# Designing a minibinder for an IS110-like transposase domain

A lone tryptophan sits on a loop in this binding site, near a helix bearing both hydrophobic and charged side chains. The target is the transposase IS110-like N-terminal domain-containing protein of an Ignavibacteria bacterium.

Target sequence: MKLIKKVIGVDISKDSFTVRFGSLDQELNQSISKAFKFTNNPKGFNQLLKTISKVHYFDSEDLSSKDIPIWFLMEATGVYYENLAYFLVKNKFFLSVVLAKKVKNFSKTLDNKSKTDDIDAAIQTQYGLEKKLKPWIIPTGNFKELKELTREYRSSKESIVTIKNQLHAKSYSY

Starting binder, 74 residues: NRERELAAKLQYLSIQLEEMEAEGEGRGETVEEVREEFRELLRYLYPRFFRRFPGFRSAEELIRVFEEAYAAAL

This is the structural model for those sequences.
Amino acid sequence: MKLIKKVIGVDISKDSFTVRFGSLDQELNQSISKAFKFTNNPKGFNQLLKTISKVHYFDSEDLSSKDIPIWFLMEATGVYYENLAYFLVKNKFFLSVVLAKKVKNFSKTLDNKSKTDDIDAAIQTQYGLEKKLKPWIIPTGNFKELKELTREYRSSKESIVTIKNQLHAKSYSY
Amino acid sequence: NRERELAAKLQYLSIQLEEMEAEGEGRGETVEEVREEFRELLRYLYPRFFRRFPGFRSAEELIRVFEEAYAAAL
Repeated sequence: MKLIKKVIGVDISKDSFTVRFGSLDQELNQSISKAFKFTNNPKGFNQLLKTISKVHYFDSEDLSSKDIPIWFLMEATGVYYENLAYFLVKNKFFLSVVLAKKVKNFSKTLDNKSKTDDIDAAIQTQYGLEKKLKPWIIPTGNFKELKELTREYRSSKESIVTIKNQLHAKSYSY
Repeated sequence: NRERELAAKLQYLSIQLEEMEAEGEGRGETVEEVREEFRELLRYLYPRFFRRFPGFRSAEELIRVFEEAYAAAL
């Protein structure tokens, strides 16, 4: 069967990450693998590459399917995704990083009751098979100052809200 | 090269807006209320950072460029 999409959905935590391979064929049938788990460090990243080449999940007798790029998809949750993201892009893989809420909202459309960690990787793989993916761009240039200014602004707004709440509470005392 | 640097900064800002939308939903804010708060963030950033970045002549130009890029990414 001719493949039209190849996706590896990634569920990342502090010390580990889980992937599932997924494909979409020309008849829009999806196939999603079992979960594979790795340590969230360079050893685990290299084991991921070995697993991809050993499992042959994307093999097809159709020659045009060989040219279909593999896209990784992961959520922008905390900072734990960043090291794997840099590794994947440095090694010339296609990668999309999306906000967790987009994946959560997508999962609601699937009428799926179970929300275990293993299912989270499967849902991210399904998201990648069904959605148009945008490449993650490695931060370059003067990014530190931009991040500091952005944090400074948002922190200032939080302080203003806190002060207003404190003033409001005071006006109702006694 | 500058185009790539700008694209990376717009990507970062897109993530910031999505985080603010999630936080605002938790507080009962509308999408438009959050979008206006984000425009104020961009107005704050323009004179402090983006004014020095070639191709921007005003905070409103920065806002327009960001909003066009964000809509295209959705």

All structures and effects here come from computer prediction, not measurement. Each variant is built on the running best and compared with it. Residues numbered up to 74 are the binder's, and all higher numbers are the target's.

## The hydrophobic face and its edges

Q: Do predictions make Leu41Phe with Phe49Leu worth pursuing?

A: Yes, the variant is predicted to bind better and becomes the running best. On binder helix 2, Phe41 keeps leucine's contacts with Thr150 and Tyr153 and also reaches Leu149. The smaller Leu49 gives up Asn142 but retains Glu145, Leu146 and Leu149. Shifting the bulk may suit this largely nonpolar face, though neither substitution is tested alone.

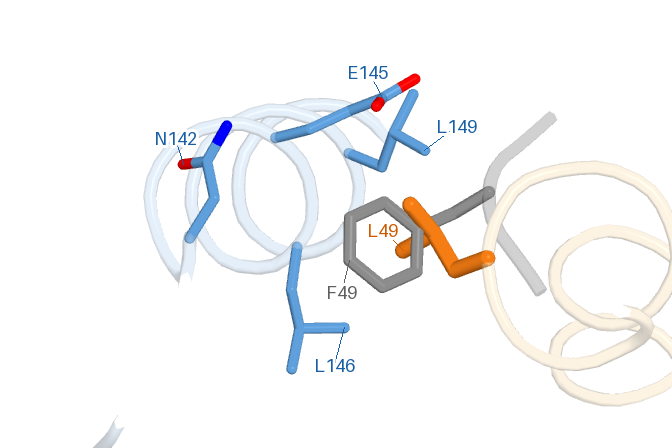
Phe49Leu beside Asn142, Glu145, Leu146 and Leu149, with the old side chain gray, the new one orange and target residues blue. Throughout, dashed lines are the polar contacts of just the one model drawn; a bond that most other predictions lack is treated as absent in the text.

Q: Would you expect Ser14Thr to destabilise the complex?

A: No, the complex is predicted to be stabilised, and Thr14 is carried forward. Threonine adds a methyl group on helix 1, but both residues only graze Leu99, so the contacts leave the gain unexplained.

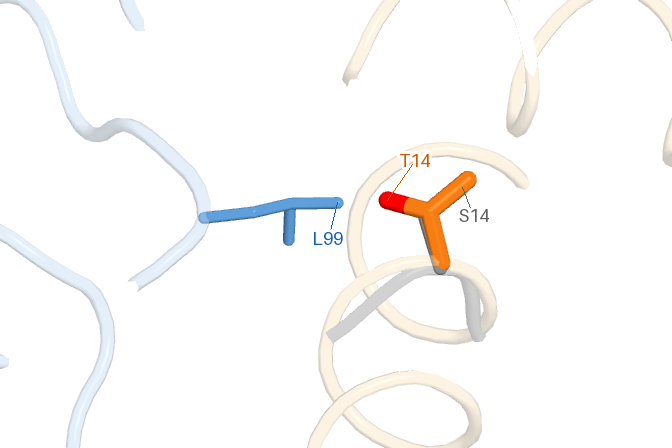
Ser14Thr near the target's Leu99.

Q: In what direction, if any, would Ala22Glu with Tyr44Arg move binding?

A: Predicted binding stays put, and the running best stands. On helix 1, Glu22 brushes Lys104, where alanine had no steady contact. On helix 2, Arg44 loses tyrosine's packing on Leu149. Arg48 now packs there and pairs with Glu145, perhaps compensating.

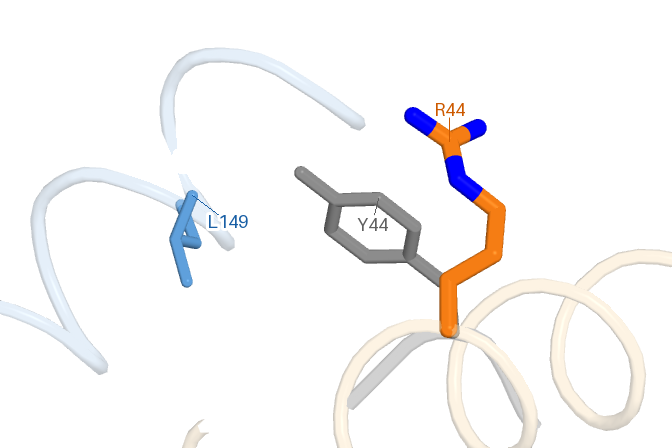
Tyr44Arg near the target's Leu149.

Q: True or false: Ala22Glu alone makes a weaker binder.

A: False; predicted binding barely shifts, and Ala22 stays. Glutamate could complement the nearby lysines, but it only skims Lys101 and forms no salt bridge.

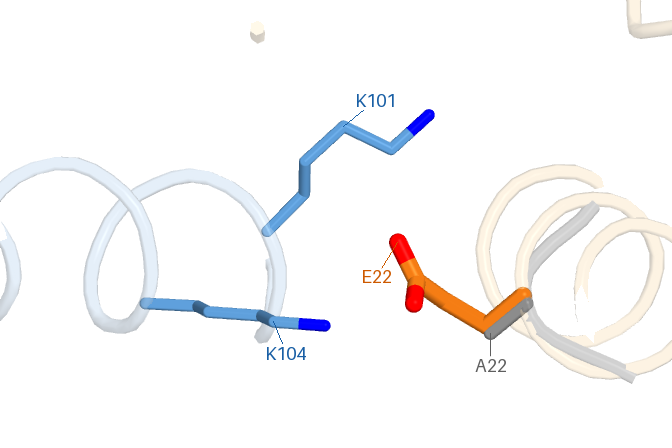
Ala22Glu near the target's Lys101 and Lys104.

## Around the loop that carries Ile137

Q: Is Arg4Ala worth pursuing for binding?

A: No, it is predicted to bind worse and is dropped. Arg4, early in helix 1, lightly touches Ile137, Ile138 and Thr140. Alanine no longer reaches Ile138, and Ala8 loses its packing on Ile137. The long side chain may help seat the helix against this loop.

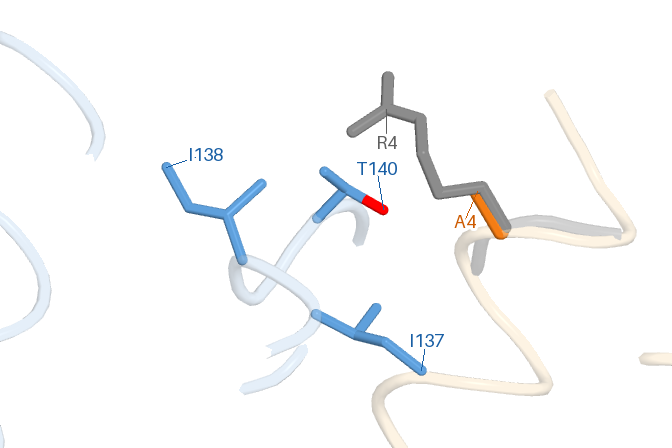
Arg4Ala beside the target's Ile137, Ile138 and Thr140.

Q: Would you expect Arg4Ala, Phe41Leu and Ala73Gln together to destabilise the complex?

A: Yes, the predicted destabilisation is large, and none is kept. Ala4 only grazes Ile137, Leu41 cannot reach Leu149, and Lys9 loses its hydrogen bond to the Asn142 backbone. On helix 3, Gln73 keeps Leu99 and adds a backbone hydrogen bond to Lys102. Shortening two interface side chains plausibly outweighs that addition.

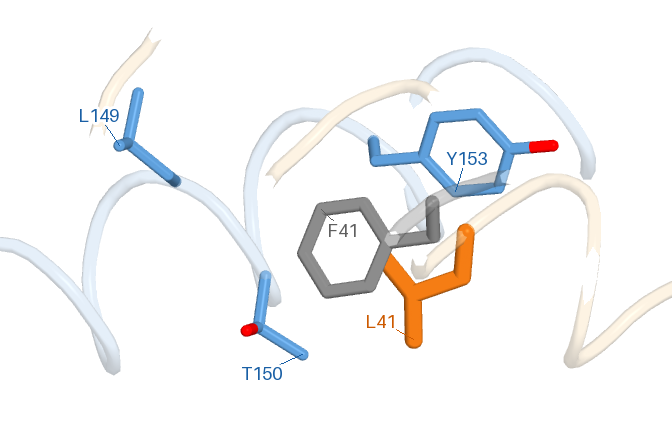
Phe41Leu beside the target's Leu149, Thr150 and Tyr153.

Q: Which way, if any, would Glu5Lys with Ala7Leu move binding?

A: Sharply downward in the prediction, so both are discarded. Lys5 packs on Thr140 instead of Gly141, and Leu7 rests on Ile137, which alanine hardly touched. Further along, Ala8 loses Phe143, Lys9 its bond to Asn142, and Leu13 its contact with Leu146. The new contacts may nudge helix 1 out of place.

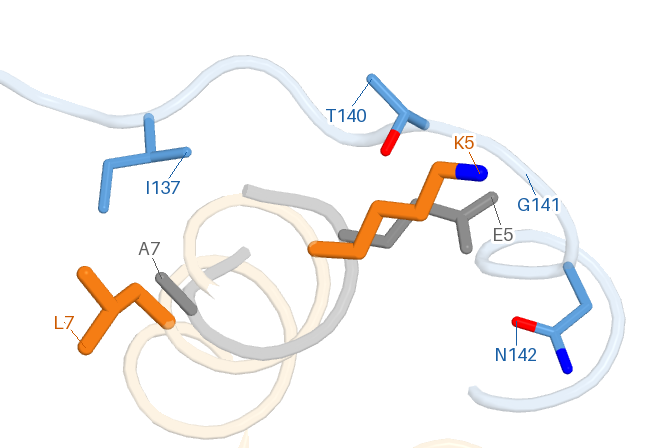
Glu5Lys and Ala7Leu beside the target's Ile137, Thr140, Gly141 and Asn142.

Q: True or false: Gln11Glu, Glu23Met and Phe41Met together make a weaker binder.

A: True, it is predicted to be far weaker and is set aside. The variant has no reliable modelled placement, so only the old contacts offer clues. Gln11 packs on Trp136 and Ile137 and hydrogen-bonds to the Ile137 backbone; glutamate lacks its amide donor. Methionine cannot reproduce Glu23's salt bridge with Arg154 or the flat ring of Phe41. Any of these could matter.

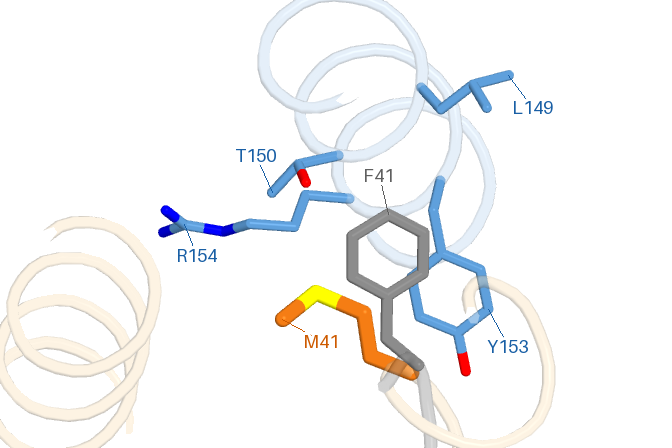
Phe41Met with the target's Leu149, Thr150, Tyr153 and Arg154.

Q: Is the variant with Ala8Gly, Lys9Tyr and Glu18Gly worth pursuing?

A: Yes, it is predicted to bind better and becomes the running best. Tyr9 keeps lysine's hydrogen bond to the Asn142 backbone and its contacts with Phe143 and Leu146, and adds packing on Asn142. Gly8 loses Phe143 and only brushes Ile137, while Gly18 gives up Leu99, Ala100 and Lys101. Elsewhere, Thr14 settles on Leu99 and Ala73 makes a backbone bond to Lys102. An aromatic ring plausibly suits this hydrophobic patch, but the gain belongs to the three together.

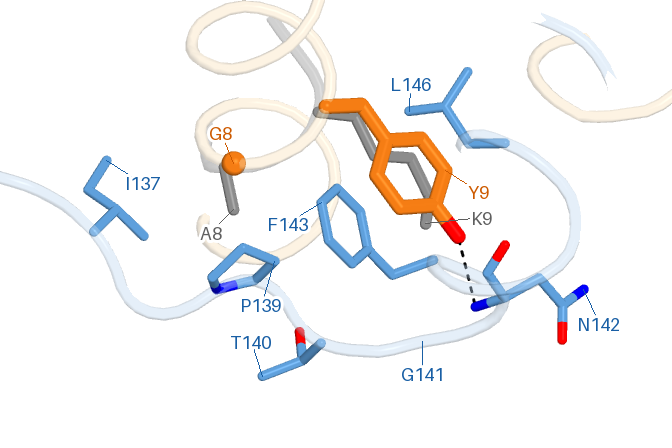
Lys9Tyr and Ala8Gly beside the target's Ile137, Asn142, Phe143 and Leu146.

## Along Leu146 and Leu149, and out to the lysines

Q: Would you expect Ala22Glu, Tyr44Arg and Phe56Leu together to destabilise the complex?

A: Yes, the complex is predicted to be less stable, and the running best stands. Glu22 skims Ala100 and Lys101, and loop position 56 has no steady target contact with either side chain. Arg44 again loses Leu149, a possible cause, although Arg48 again moves in.

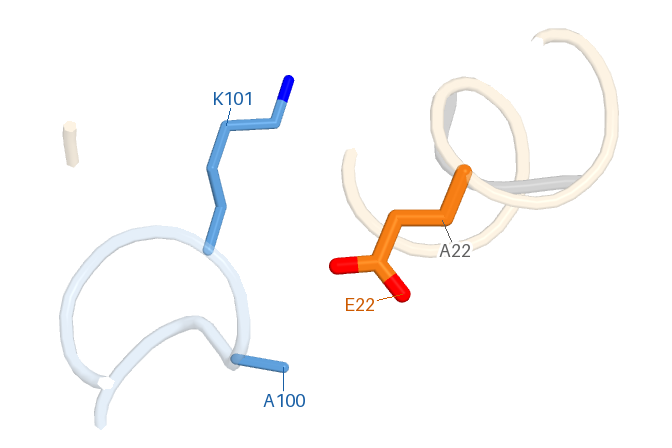
Ala22Glu near the target's Ala100 and Lys101.

Q: In what direction, if any, would Tyr9Glu, Met20Gln and Leu74Phe move binding?

A: Predicted binding falls steeply, so none is kept. Glu9 loses Phe143 and the bond to Asn142. Met20 lies against Tyr153, Arg154 and Lys157, whereas glutamine barely reaches Arg154. Terminal Phe74 leaves Leu99 and only brushes Lys101 and Lys102. Each removes nonpolar packing, so the cost may be shared.

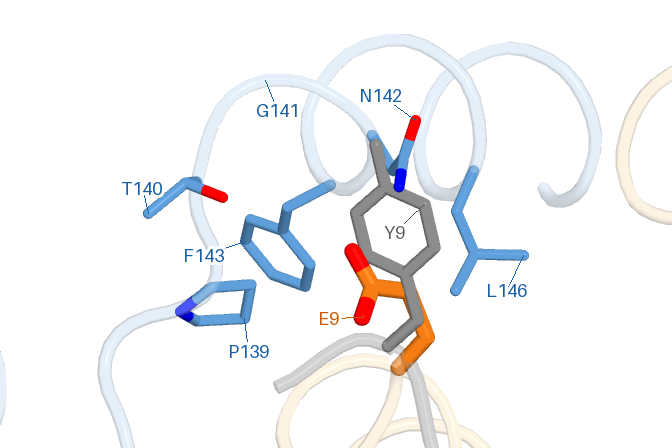
Tyr9Glu beside the target's Asn142, Phe143 and Leu146.

Q: True or false: Leu17Met with Ala22Glu makes a weaker binder.

A: False; predicted binding is about the same, and neither is adopted. Position 17 on helix 1 makes no steady target contact before or after, and Glu22 merely grazes Lys101.

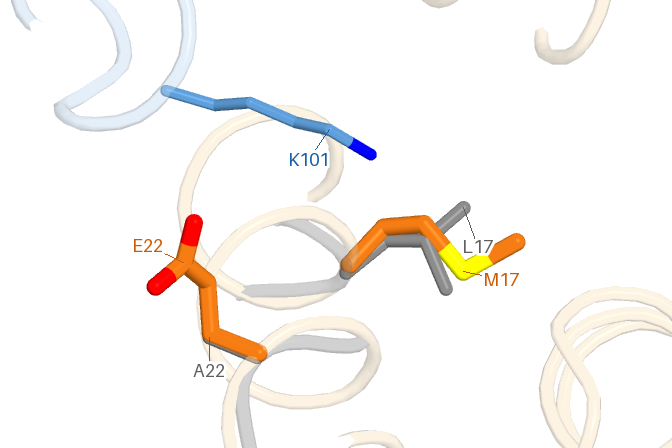
Ala22Glu and Leu17Met, with the target's Lys101.

Q: Is Ala22Glu with Phe56Leu worth pursuing?

A: Not for binding, which is predicted to be essentially unchanged, so the running best stays. Glu22 brushes Lys101, position 56 remains off the interface, and Ala73's bond to Lys102 disappears at little apparent cost.

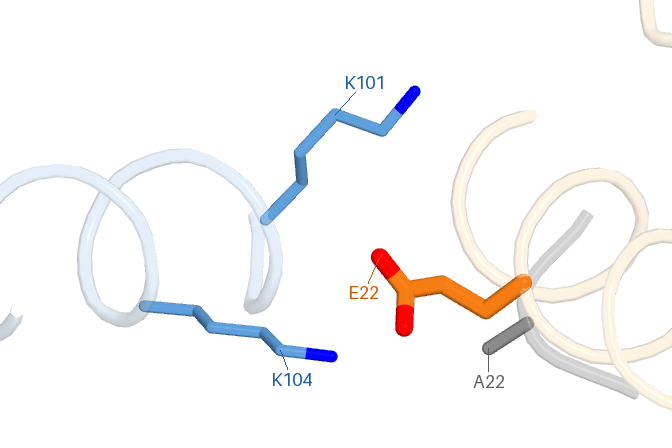
Ala22Glu with the target's Lys101 and Lys104.

Q: Would you expect Tyr44Arg with Phe56Leu to destabilise the complex?

A: Yes, the modelled complex is much less stable, and the pair is dropped. Leu56 makes no steady target contact and Arg44 leaves Leu149. Despite Arg48 moving in, Leu13 and Leu49 both lose Leu146. Since Ala22Glu with Phe56Leu is neutral, Tyr44Arg is the likelier cause. Its cost seems to depend on context, as it is tolerated alongside Ala22Glu in an earlier design.

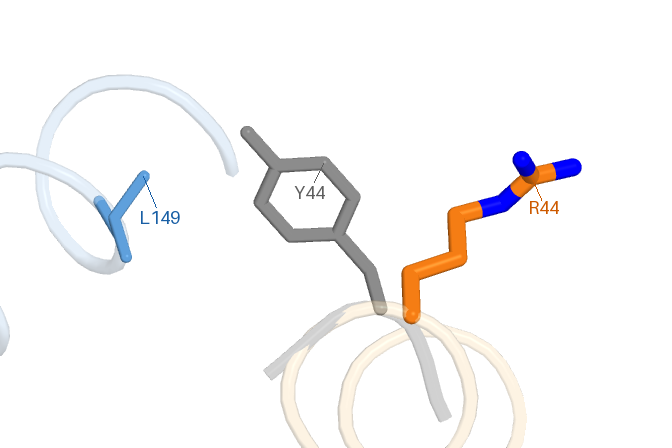
Tyr44Arg beside the target's Leu149.

## The charged stretch and the length of helix 1

Q: Which way, if any, would Arg27Glu, Leu45Ile and Ala72Gly move binding?

A: Neither way in the prediction, and the running best stands. Arg27, late in helix 1, pairs with Glu158 but sits near the like-charged Lys157. Glutamate trades both for packing on Val161, so attraction and repulsion may cancel. Ile45 keeps Leu149 but loses Leu146, and position 72 grazes Lys102 either way.

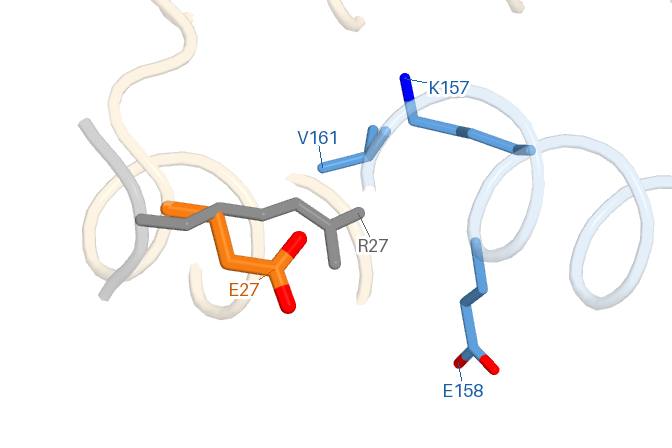
Arg27Glu near the target's Lys157, Glu158 and Val161.

Q: True or false: Tyr12Ile with Gln16Lys makes a weaker binder.

A: True, it is predicted to be much weaker and is discarded. Ile12 keeps Phe143 and Leu146 and gains Pro139, but loses tyrosine's reach to Lys147 and Thr150. Gln16 packs on Thr150 and hydrogen-bonds to Arg154; lysine instead brings a positive charge near that arginine. Glu19's salt bridge to Arg154 also goes. Lost packing and repulsion could both contribute.

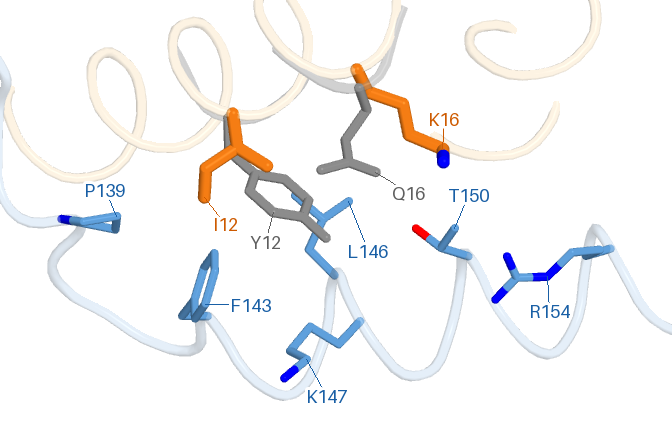
Tyr12Ile and Gln16Lys beside the target's Phe143, Leu146, Lys147, Thr150 and Arg154.

Q: Is the variant with Glu29Ser, Glu33Asp and Glu37Leu worth pursuing?

A: Not for binding; the prediction hardly changes, and none is adopted. Loop residue 29 loses its salt bridge with Lys157, but Glu40 forms one, perhaps replacing it. On helix 2, position 33 stays clear of the target, while Leu37 keeps the backbone bond to Tyr153 and adds packing on Lys157.

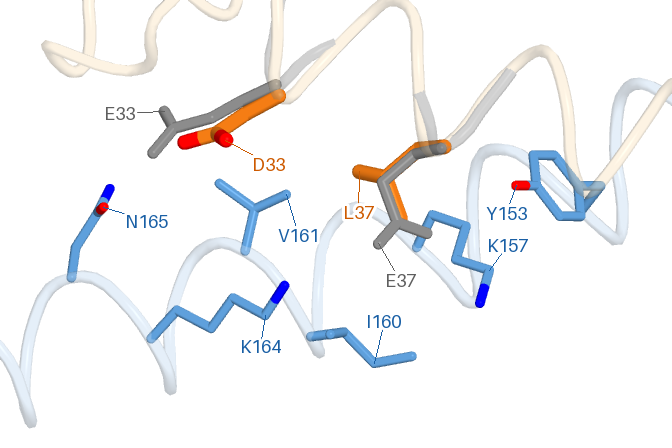
Glu37Leu and Glu33Asp near the target's Tyr153, Lys157 and Val161.

Q: Would you expect Arg4Ala, Tyr9Asn and Phe41Leu together to destabilise the complex?

A: Yes, it is predicted to be less stable, and the running best stands. Ala4 barely reaches Ile137, which arginine packs on. Asn9 retains only Leu146, losing Asn142 and Phe143, and Leu41 loses Leu149. All three side chains shrink, probably leaving the target's hydrophobic surface less covered.

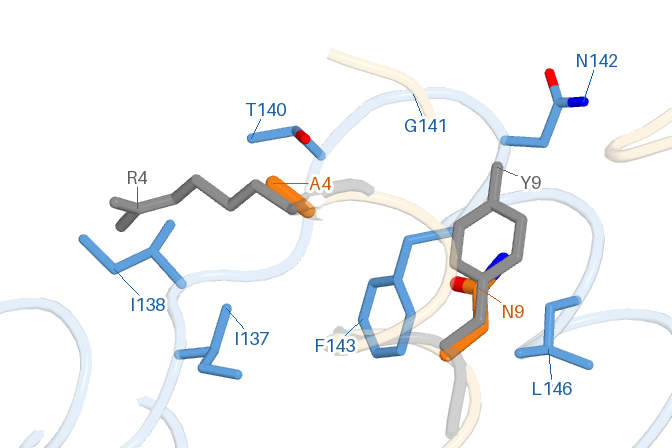
Tyr9Asn and Arg4Ala beside the target's Ile137, Asn142, Phe143 and Leu146.

## What this target wants from a binder

The overall best design carries Ala8Gly, Lys9Tyr, Ser14Thr, Glu18Gly, Leu41Phe and Phe49Leu. It is predicted to bind far better than the start, with a confidently modelled interface.

Final sequence: NRERELAGYLQYLTIQLGEMEAEGEGRGETVEEVREEFREFLRYLYPRLFRRFPGFRSAEELIRVFEEAYAAAL

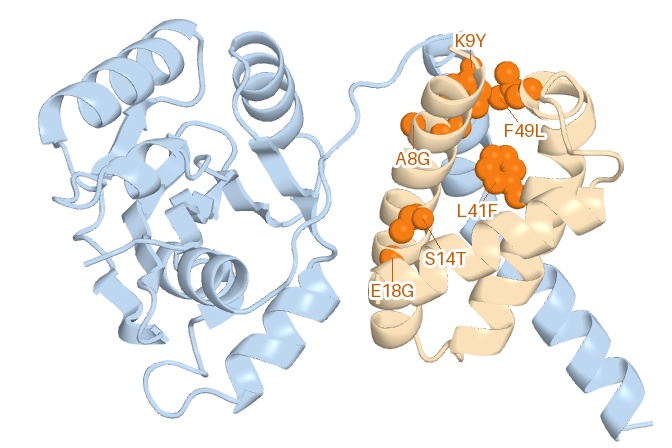
The final complex, with the target pale blue, the binder pale orange and side chains that differ from the start as orange spheres.

The predictions favor broad nonpolar coverage from Phe143 to Tyr153. Aromatic rings at binder positions 9, 12, 41 and 44 supply much of it, supported by Leu13, Met20, Leu45 and Leu49. At the target's loop, they favor a long Arg4 against Ile137 and the Gln11 amide beside Trp136. Near Leu99, threonine is preferred to serine at 14. Arg154 is met by hydrogen-bonding or acidic partners: Gln16, Glu19 and Glu23. Most of these preferences are inferred from contacts and combined substitutions.

The predictions argue against alanine at 4. They also disfavor combinations that enlarge 5 and 7, remove the rings or Met20, or put positive charge near Arg154. The changes tried at 17, 22, 27, 29, 33 and 37 offer no predicted gain in binding.